# Mutating a minibinder against a Zooshikella phage protein

The target was a phage protein from Zooshikella, or possibly one domain of it: MENLQKIKPGSLLAWSVSDHDGVERYFKIIFHEHEEGAKQIAKYAMRYKAEELVAHREPKFDRYAALGYVPVSELLLYGWSAVCGGCGKAISLHQKKTFKNVLTEGEDIWCNIDCFIKQRFREQKSNAYNNDTNQQPVQLEL

The starting design was a 75-residue minibinder: MRRLTARERRRLRGPYEGPRPIDLEEFFRSLSDEEDIAILRFLLRGPAGAERAERVLRYSDNPRVRRVVDEFLAQ

The two are predicted to dock like this:
């Protein structure tokens, strides 16, 4: 029995979710009422089974539930590194030199404008590829 | 269940690496040069900017740093 009424709007809590085996060593911050729900959301993003994921409470980030993401500056202040969307470098407060040109939008961060452009160009190519794949005409069989 | 390709794993991994602790008191106390001012402005732009401004004023007696914070709070 699927019961959508059990998925109630309530206090959304912050969870850091990562793979159980630690292969990728990267985390996603998810807002959800409980651990299993956070893992199910991350499963879509990470393409793992939920039982392959580990979720940890991050109470200090609960205040951002209404915003829907943790501001990158807040993550950095708590010692997290955020991955540049352009070049893939980790950006942290332990590395001062990058902040002169740093750009942010929501939970995304870039070392500089060149990294931002690089990601935007890559995303446009990826979207065009996905659209072409989804819109690719059916070849008539001969 | 198929295993993800390297591209899919890269796209799906979280955008964050786990924390390395920062001594925030020492961090704010040590802000001084041009690179530090850039970090400070970055930290003030977020939703918690006012709280960060208070932390800076609590820990820093650098005149340039305090001026940047005072200008932010006057907005």
């Amino acid at each position: 029995m699927e019961n959508l009424q059990k998925i109630k709007p309530g206090s959304l809590l912050a969870w850091s979710v990562s793979d159980h085996d630690g292969v990728e060593r990267y985390f996603k911050i998810i807002f959800h009422e409980h651990e299993e729900g956070a893992k199910q959301i991350a499963k879509y993003a990470m393409r793992y089974k939920a039982e392959e994921l580990v979720a940890h409470r991050e109470p200090k980030f609960d205040r951002y539930a209404a915003l829907g993401y943790v501001p990158v500056s807040e993550l950095l202040l708590y010692g997290w590194s955020a991955v540049c969307g352009g070049c893939g470098k980790a950006i942290s407060l332990h590395q001062k030199k990058t902040f002169k040109n740093v750009l942010t939008e929501g939970e995304d961060i870039w070392c500089n404008i060149d990294c931002f452009i690089k990601q935007r160009f890559r995303e446009q190519k990826s979207n065009a590829y996905n659209n072409d794949t989804n819109q690719q005409p059916v070849q008539l069989e001969l | 269940m198929r295993r993800l390709t390297a591209r899919e794993r890269r796209r799906l991994r979280g955008p964050y690496e786990g924390p390395r602790p920062i001594d925030l008191e020492e961090f704010f106390r040590s802000l001084s040069d041009e690179e530090d001012i850039a970090i400070l402005r970055f930290l003030l732009r977020g939703p918690a900017g006012a709280e960060r401004a208070e932390r800076v004023l609590r820990y820093s007696d650098n005149p340039r740093v305090r001026r940047v914070v005072d200008e932010f709070l006057a907005q």

Its long N-terminal loop lay across target Tyr26 and Trp80. Its helices covered a largely hydrophobic patch, with binder Phe27, Ile39, Phe42 and Leu43 facing target Leu76, Leu77, Leu93 and Phe99.

All structures and binding effects here were computed, not measured. Each trial mutated the best design so far, called the parent.

## Trial 1: Gly46Ser

Binder Gly46, in a loop between helices, only grazed target Ser73. The Gly46Ser variant was predicted to bind better. Serine hydrogen-bonded to target Ser73, probably anchoring the loop with little added bulk. It was kept.

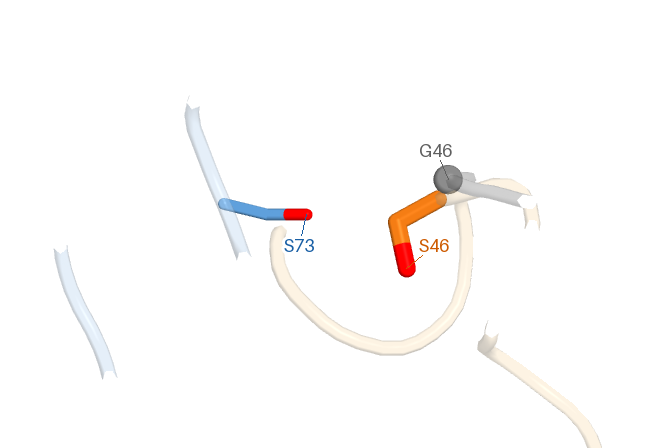
Gly46Ser beside target Ser73, with the old side chain gray, the new one orange and target residues blue. The close-ups each come from a single predicted structure, whose polar contacts are dashed; a bond that most other predictions lack is treated as absent in the text.

## Trial 2: Arg52Asn

Arg52, in the binder's last helix, formed a salt bridge with target Glu74 and leaned on Leu77. Judged against the parent, Arg52Asn conferred much better predicted binding and was kept. Asparagine hardly reached the target, but binder Phe28 now met target Leu77, and binder Pro47 met target Leu67. Removing the long arginine may have let the helices settle.

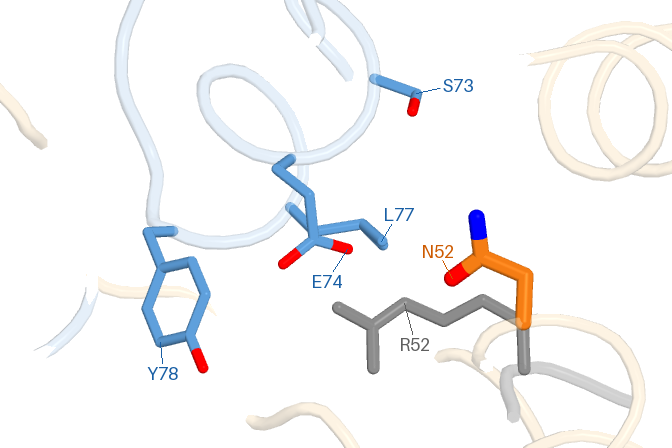
Arg52Asn near target Ser73, Glu74, Leu77 and Tyr78.

## Trial 3: Phe28Trp

Phe28, in the binder's second helix, rested against target Leu77. Against the parent, Phe28Trp was expected to lose on binding, and it was dropped. Tryptophan still touched that leucine, but the binder moved and its Pro47 left target Leu67. The larger ring probably fitted poorly.

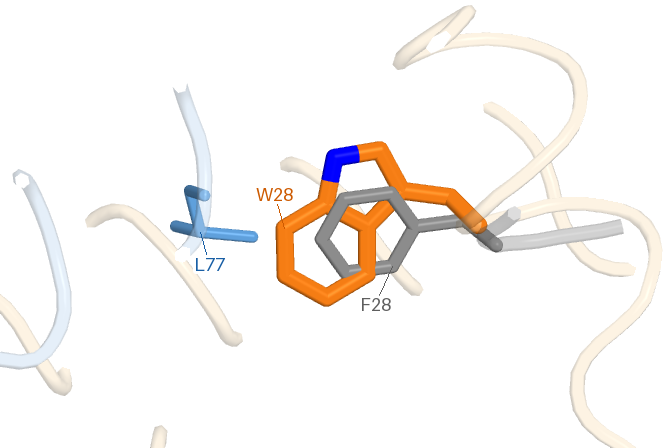
Phe28Trp beside target Leu77.

## Trial 4: Pro15Leu, Glu17Pro, Ile22Phe and Leu24Arg

In the long loop, Pro15 and Glu17 made backbone hydrogen bonds with target Val83 and Ser81, and Ile22 touched target Gly79 and Leu93. Helical Leu24 met target Leu77.

Together, the mutations were predicted to strengthen binding, and all were kept. Leu15 lay against target Tyr26, Phe27, Lys28 and Met46, and Pro17 against target Tyr26, Ser81 and Val83. Phe22 added target Leu77 and His94, while Arg24 added target Tyr78. Broader nonpolar contact may have outweighed the lost hydrogen bonds, though no mutation could be credited alone.

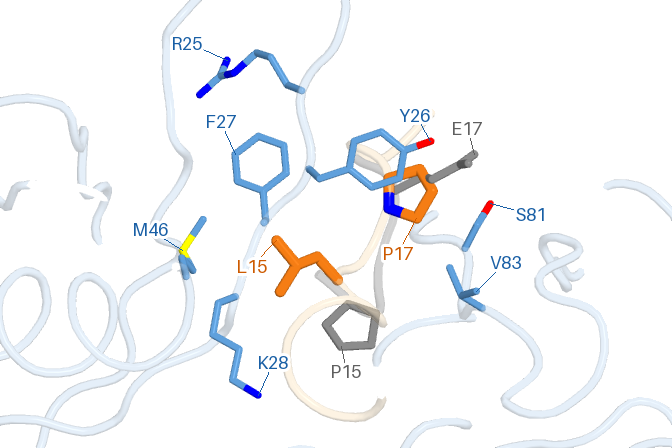
Glu17Pro and Pro15Leu near target Tyr26, Phe27, Lys28, Met46, Ser81 and Val83.

## Trial 5: Leu12Phe, Phe22Ile, Phe28Asp and Ile39Leu

Binder Leu12 had no lasting contact. Phe22 and Phe28 shared target Leu77, and Ile39 touched target Lys96 and Phe99. Adding these mutations was expected to make binding far weaker, so they were dropped. The binder could not be placed reliably, leaving no contacts to interpret. Putting aspartate beside a leucine was one possible cause.

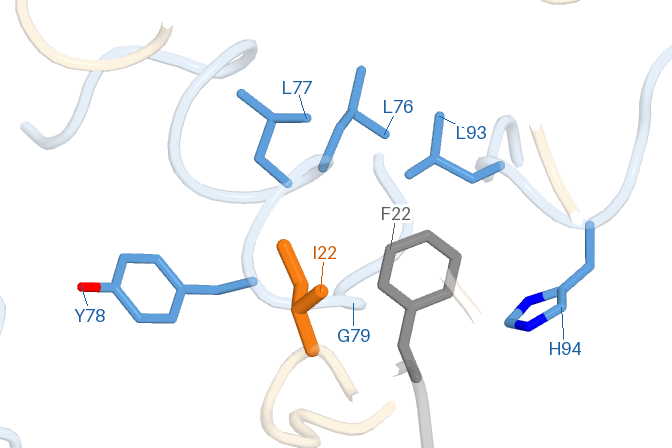
Phe22Ile near target Leu77, Gly79, Leu93 and His94.

## Trial 6: Arg10Met, Leu43His, Ala48Arg and Arg55Gln

Binder Arg10 was free of the target, while Leu43 touched target Ser73 and Leu77. Ala48 met target Glu74, with which Arg55 formed a salt bridge.

This variant bound far worse in the predictions and was set aside. His43 hydrogen-bonded to the backbone of target Ser73 and Arg48 reached target Tyr64, but the salt bridge vanished and the binder shifted. That loss, or a polar ring on the hydrophobic patch, could have been responsible.

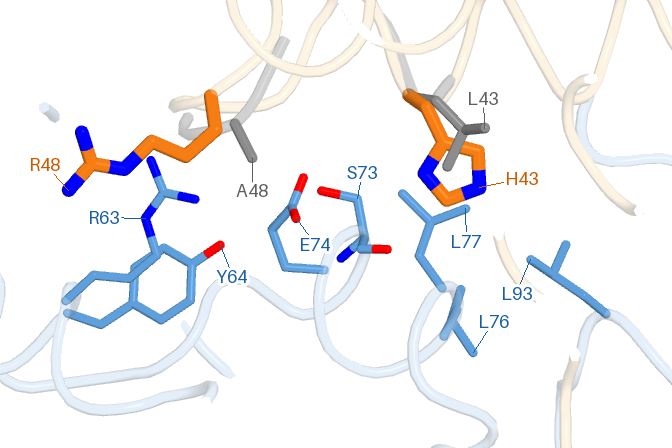
Ala48Arg and Leu43His near target Tyr64, Ser73, Glu74 and Leu77.

## Trial 7: Arg2His, Phe27Lys, Ile39Met and Ala48Tyr

Binder Arg2 made no stable contact. Phe27 touched target Leu77, Leu93 and Lys96, Ile39 touched target Lys96 and Phe99, and Ala48 met target Glu74.

Relative to the parent, the set sharply diminished predicted binding and was discarded. The binder moved, and none of the new residues held on to the target. Lysine at position 27 plausibly suited neither the target's leucines nor its positive Lys96.

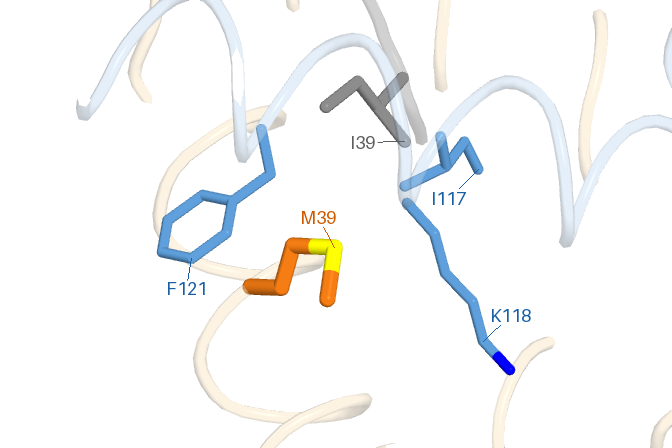
Ile39Met, with the old binder laid onto the new pose, near target Ile117, Lys118 and Phe121.

## Trial 8: Arg24Glu

Arg24, in the binder's second helix, lay along target Leu77 and Tyr78. Arg24Glu was predicted to lose heavily to the parent and was dropped. Glutamate lost both contacts, the binder shifted, and its Tyr16 gave up backbone pairing with target Phe27. Leucine and arginine had both offered nonpolar surface here, whereas glutamate probably brought its charge too close.

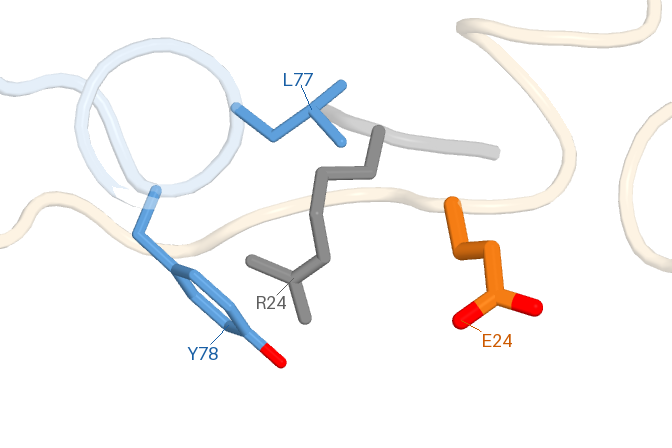
Arg24Glu beside target Leu77 and Tyr78.

## Trial 9: Leu15Gln, Arg24Val, Phe28Leu and Asp36Trp

Binder Leu15 touched target Tyr26, Phe27, Lys28 and Met46. Arg24 and Phe28 met target Leu77, and Asp36 formed a salt bridge with target Lys96.

The combination was computed to weaken binding greatly and was not kept. In a shifted complex, Gln15 lost the target's two aromatic residues, Val24 only brushed target Leu77, and Leu28 and Trp36 held nothing. These losses probably added up.

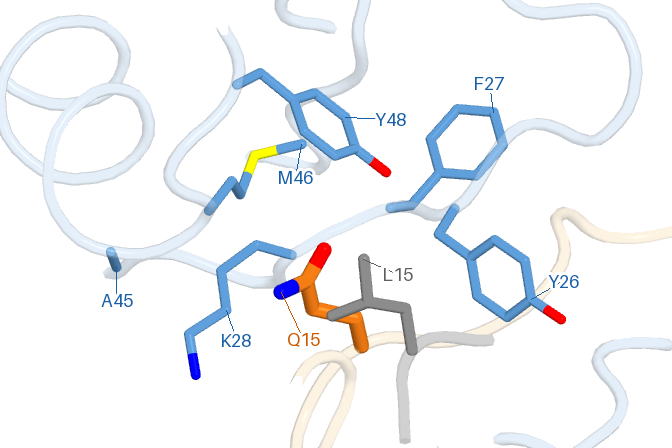
Leu15Gln near target Tyr26, Phe27, Lys28 and Met46.

## Trial 10: Arg7Lys

Arg7, in the binder's first helix, had no regular target partner. Adding Arg7Lys was expected to make little difference to binding, so the parent stayed. Lysine found no partner either and preserved the charge, which likely explained the tie.

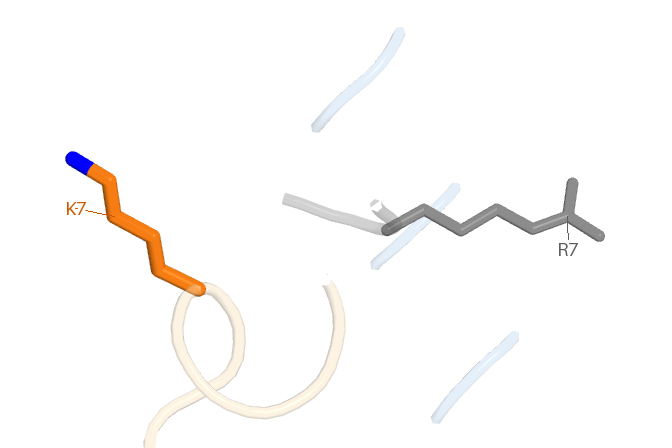
Arg7Lys, with the old binder laid onto the new pose and no target residue close enough to draw.

## Trial 11: Leu4Arg, Leu12Ile, Phe28Leu and Asp33Ser

The binder's loop residues Leu4, Leu12 and Asp33 lacked persistent contacts, while Phe28 touched target Leu77. This variant was predicted to bind better and became the parent.

Arg4 formed a salt bridge with target Glu24 and hydrogen-bonded to target Tyr48 and the Met46 backbone. Ile12 met target Met46, and binder Met1 settled against target Asp19, Tyr48 and Glu52. Leu28 and Ser33 offered little contact. The anchored N-terminus was a plausible cause, although no mutation was isolated.

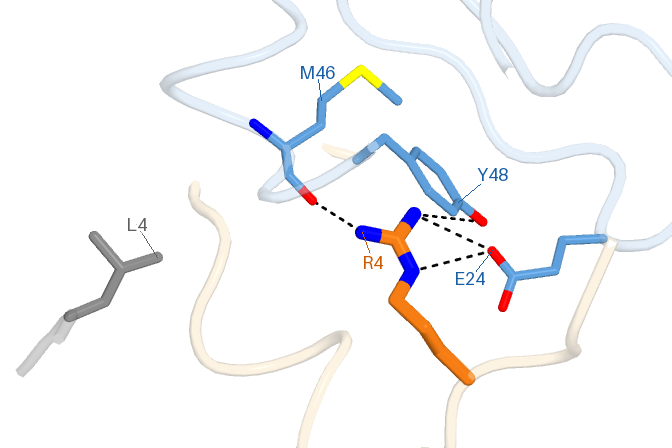
Leu4Arg, with the old binder laid onto the new pose, near target Glu24, Met46 and Tyr48.

## Trial 12: Arg4Tyr, Arg10Ile, Pro17Ser and Phe27His

Binder Arg4 held target Glu24, Met46 and Tyr48, and Arg10 sat near the like-charged target Arg122. Pro17 touched target Tyr26, Ser81 and Val83, while Phe27 met target Leu93.

Judged against the parent, the set conferred no clear change in predicted binding and was not adopted. Tyr4 lost the salt bridge but touched target Tyr26 and Met46, and Ile10 replaced repulsion with contact. Ser17 paired with the backbone of target Ser81, and His27 retained target Leu93. Gains and losses may have cancelled.

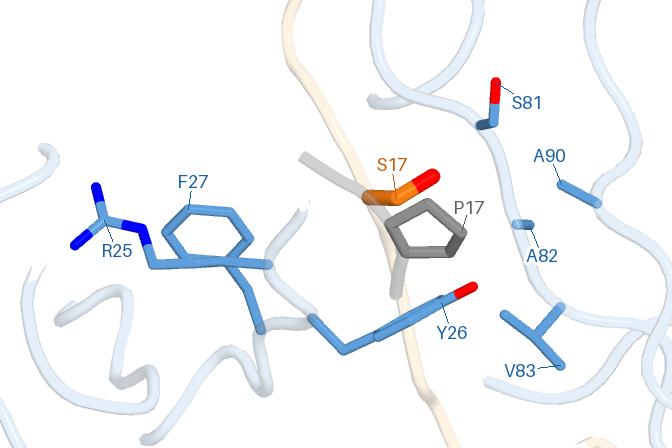
Pro17Ser near target Tyr26, Ser81 and Val83.

## Trial 13: Arg4Glu, Gly14Ala, Phe27Ile and Ala38Met

Binder Arg4 paired with target Glu24, and Phe27 touched target Leu93. Gly14 skimmed the target near Lys28, as Ala38 did near Phe99 and Lys100.

The variant was expected to lose by a wide margin and was dropped. Met38 gained contact, but the binder moved and its Met1, Glu4 and Ile27 all disengaged. Repulsion between the new glutamate and target Glu24 may have contributed.

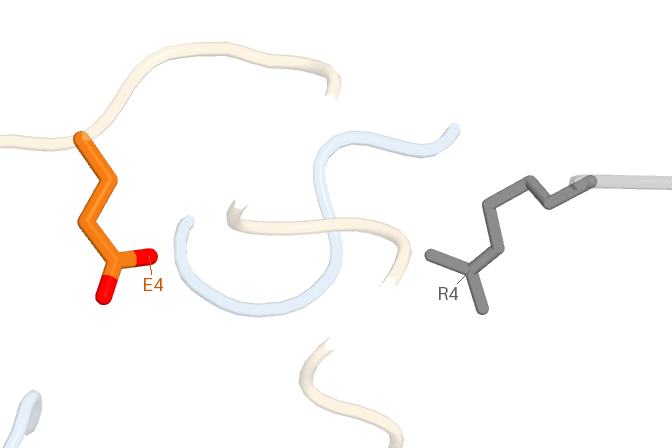
Arg4Glu, with the old binder laid onto the new pose and no target residue close enough to draw.

## Trial 14: Pro17Tyr

Pro17, in the long loop, rested on target Tyr26, Ser81 and Val83. Pro17Tyr was predicted to leave binding about the same and was not kept. Tyrosine added hydrogen bonds to target Tyr26 and Ser81 and reached Ala90, while binder Phe42 lost target Ile109. The contacts did not clearly explain the tie.

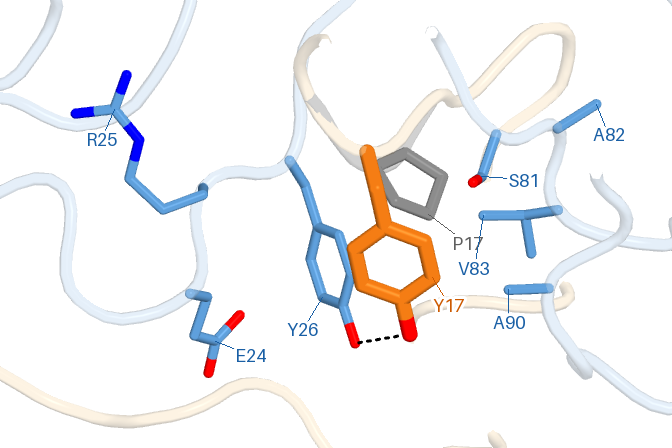
Pro17Tyr near target Tyr26, Ser81, Val83 and Ala90.

## Trial 15: Asn52Ser

Binder Asn52 lightly brushed target Ser73, Glu74 and Leu77. Introducing Asn52Ser was expected to leave binding much as it was, so asparagine stayed. Serine also made only slight contact, supporting the idea that this position mainly needed to stay out of the way.

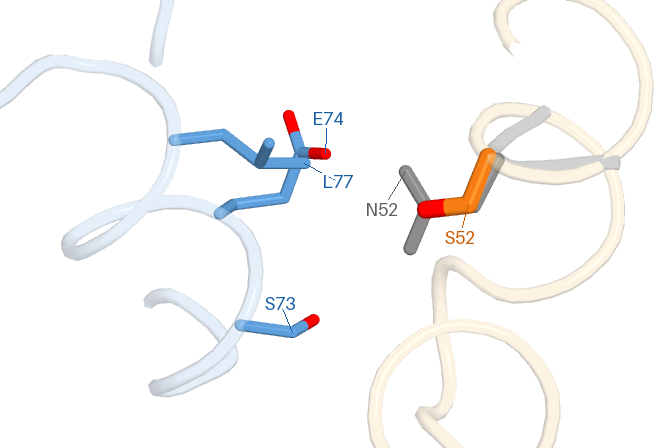
Asn52Ser near target Ser73, Glu74 and Leu77.

## Trial 16: Arg11Val, Leu15Asn, Tyr16Ile and Ile39Tyr

Binder Arg11 sat near target Arg47, Leu15 touched target Tyr26, and Ile39 met target Lys96 and Phe99. Tyr16 lay against target Leu75, Trp80 and Ala82 and hydrogen-bonded to the backbones of target Phe27 and Glu107.

This variant bound far worse in the predictions and was discarded. Val11 and Tyr39 found contacts, but Asn15 made only glancing ones, Ile16 lost target Ala82 and Glu107, and binder Met1 came away. A loosened loop was one plausible explanation.

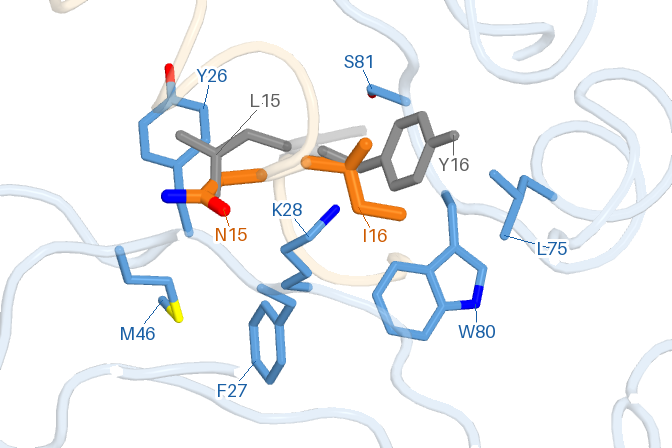
Tyr16Ile and Leu15Asn near target Tyr26, Phe27, Leu75 and Trp80.

## Trial 17: Leu43Tyr

Leu43, in the binder's third helix, sat against target Leu77. Compared with the parent, Leu43Tyr greatly diminished predicted binding and was dropped. Tyrosine hydrogen-bonded to the backbones of target Ser73 and Leu77 and reached Leu93, yet neighbouring binder Phe42 lost target Ile109. As perhaps with histidine earlier, a polar ring seemed to fit badly despite its extra bonds.

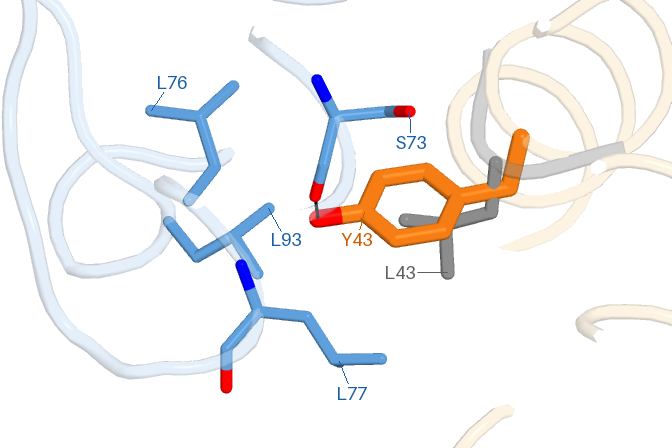
Leu43Tyr near target Ser73, Leu76, Leu77 and Leu93.

## Trial 18: Ala48Val

Ala48, in the loop before the binder's last helix, grazed target Tyr64, Pro71 and Glu74. Against the parent, Ala48Val was expected to tie on binding, and it was not adopted. Valine rested on target Tyr64, probably too small a gain to matter.

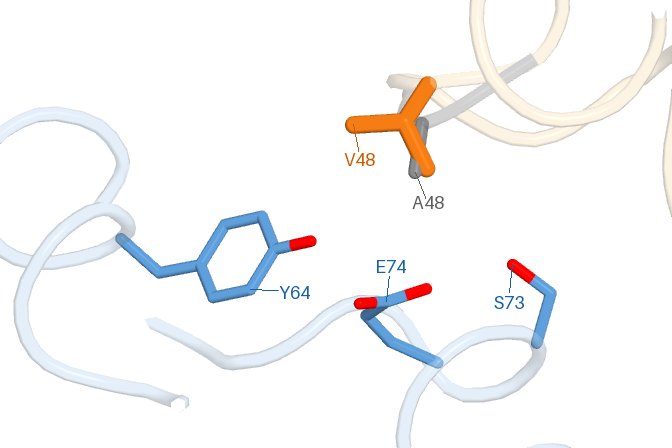
Ala48Val near target Tyr64, Ser73 and Glu74.

## The final design

The best design came from trial 11 and was predicted to bind far better than the start, with a confidently modelled interface. It carried Leu4Arg, Leu12Ile, Pro15Leu, Glu17Pro, Ile22Phe, Leu24Arg, Phe28Leu, Asp33Ser, Gly46Ser and Arg52Asn.

Final sequence: MRRRTARERRRIRGLYPGPRPFDREEFLRSLSSEEDIAILRFLLRSPAGAENAERVLRYSDNPRVRRVVDEFLAQ

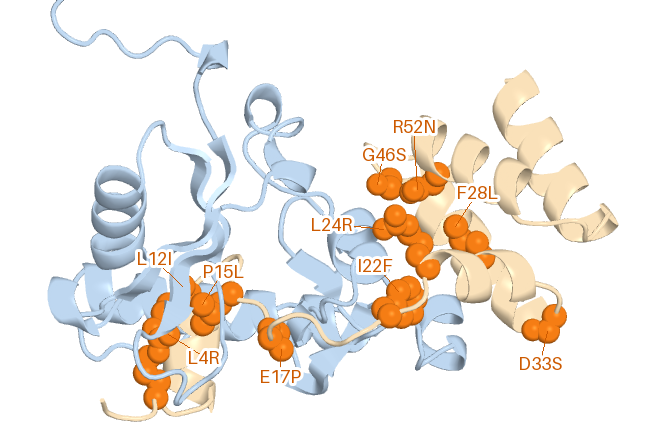
The final complex, with the target pale blue, the binder pale orange and side chains differing from the start as orange spheres.

## What this target wants

The predictions favored nonpolar cover over target Leu77, Leu93 and Phe99, supplied by binder Phe22, Phe27, Ile39, Phe42 and Leu43. Around it, they favored Arg24 along target Tyr78, Ser46 bonded to target Ser73, and a short polar residue at binder position 52. Binder Asp36 and Arg55 supplied salt bridges to target Lys96 and Glu74.

In the long loop, the favored designs kept Leu15 on target Tyr26, Tyr16 against target Trp80, and Arg4 beside target Glu24, although evidence for these came from grouped mutations. Binder positions 7, 17 and 48 tolerated some change.

The clearest things to avoid in the binder were glutamate at 24, tryptophan at 28, tyrosine at 43 and arginine at 52. An extra hydrogen bond or salt bridge did not guarantee better predicted binding when the side chain seemed to fit poorly.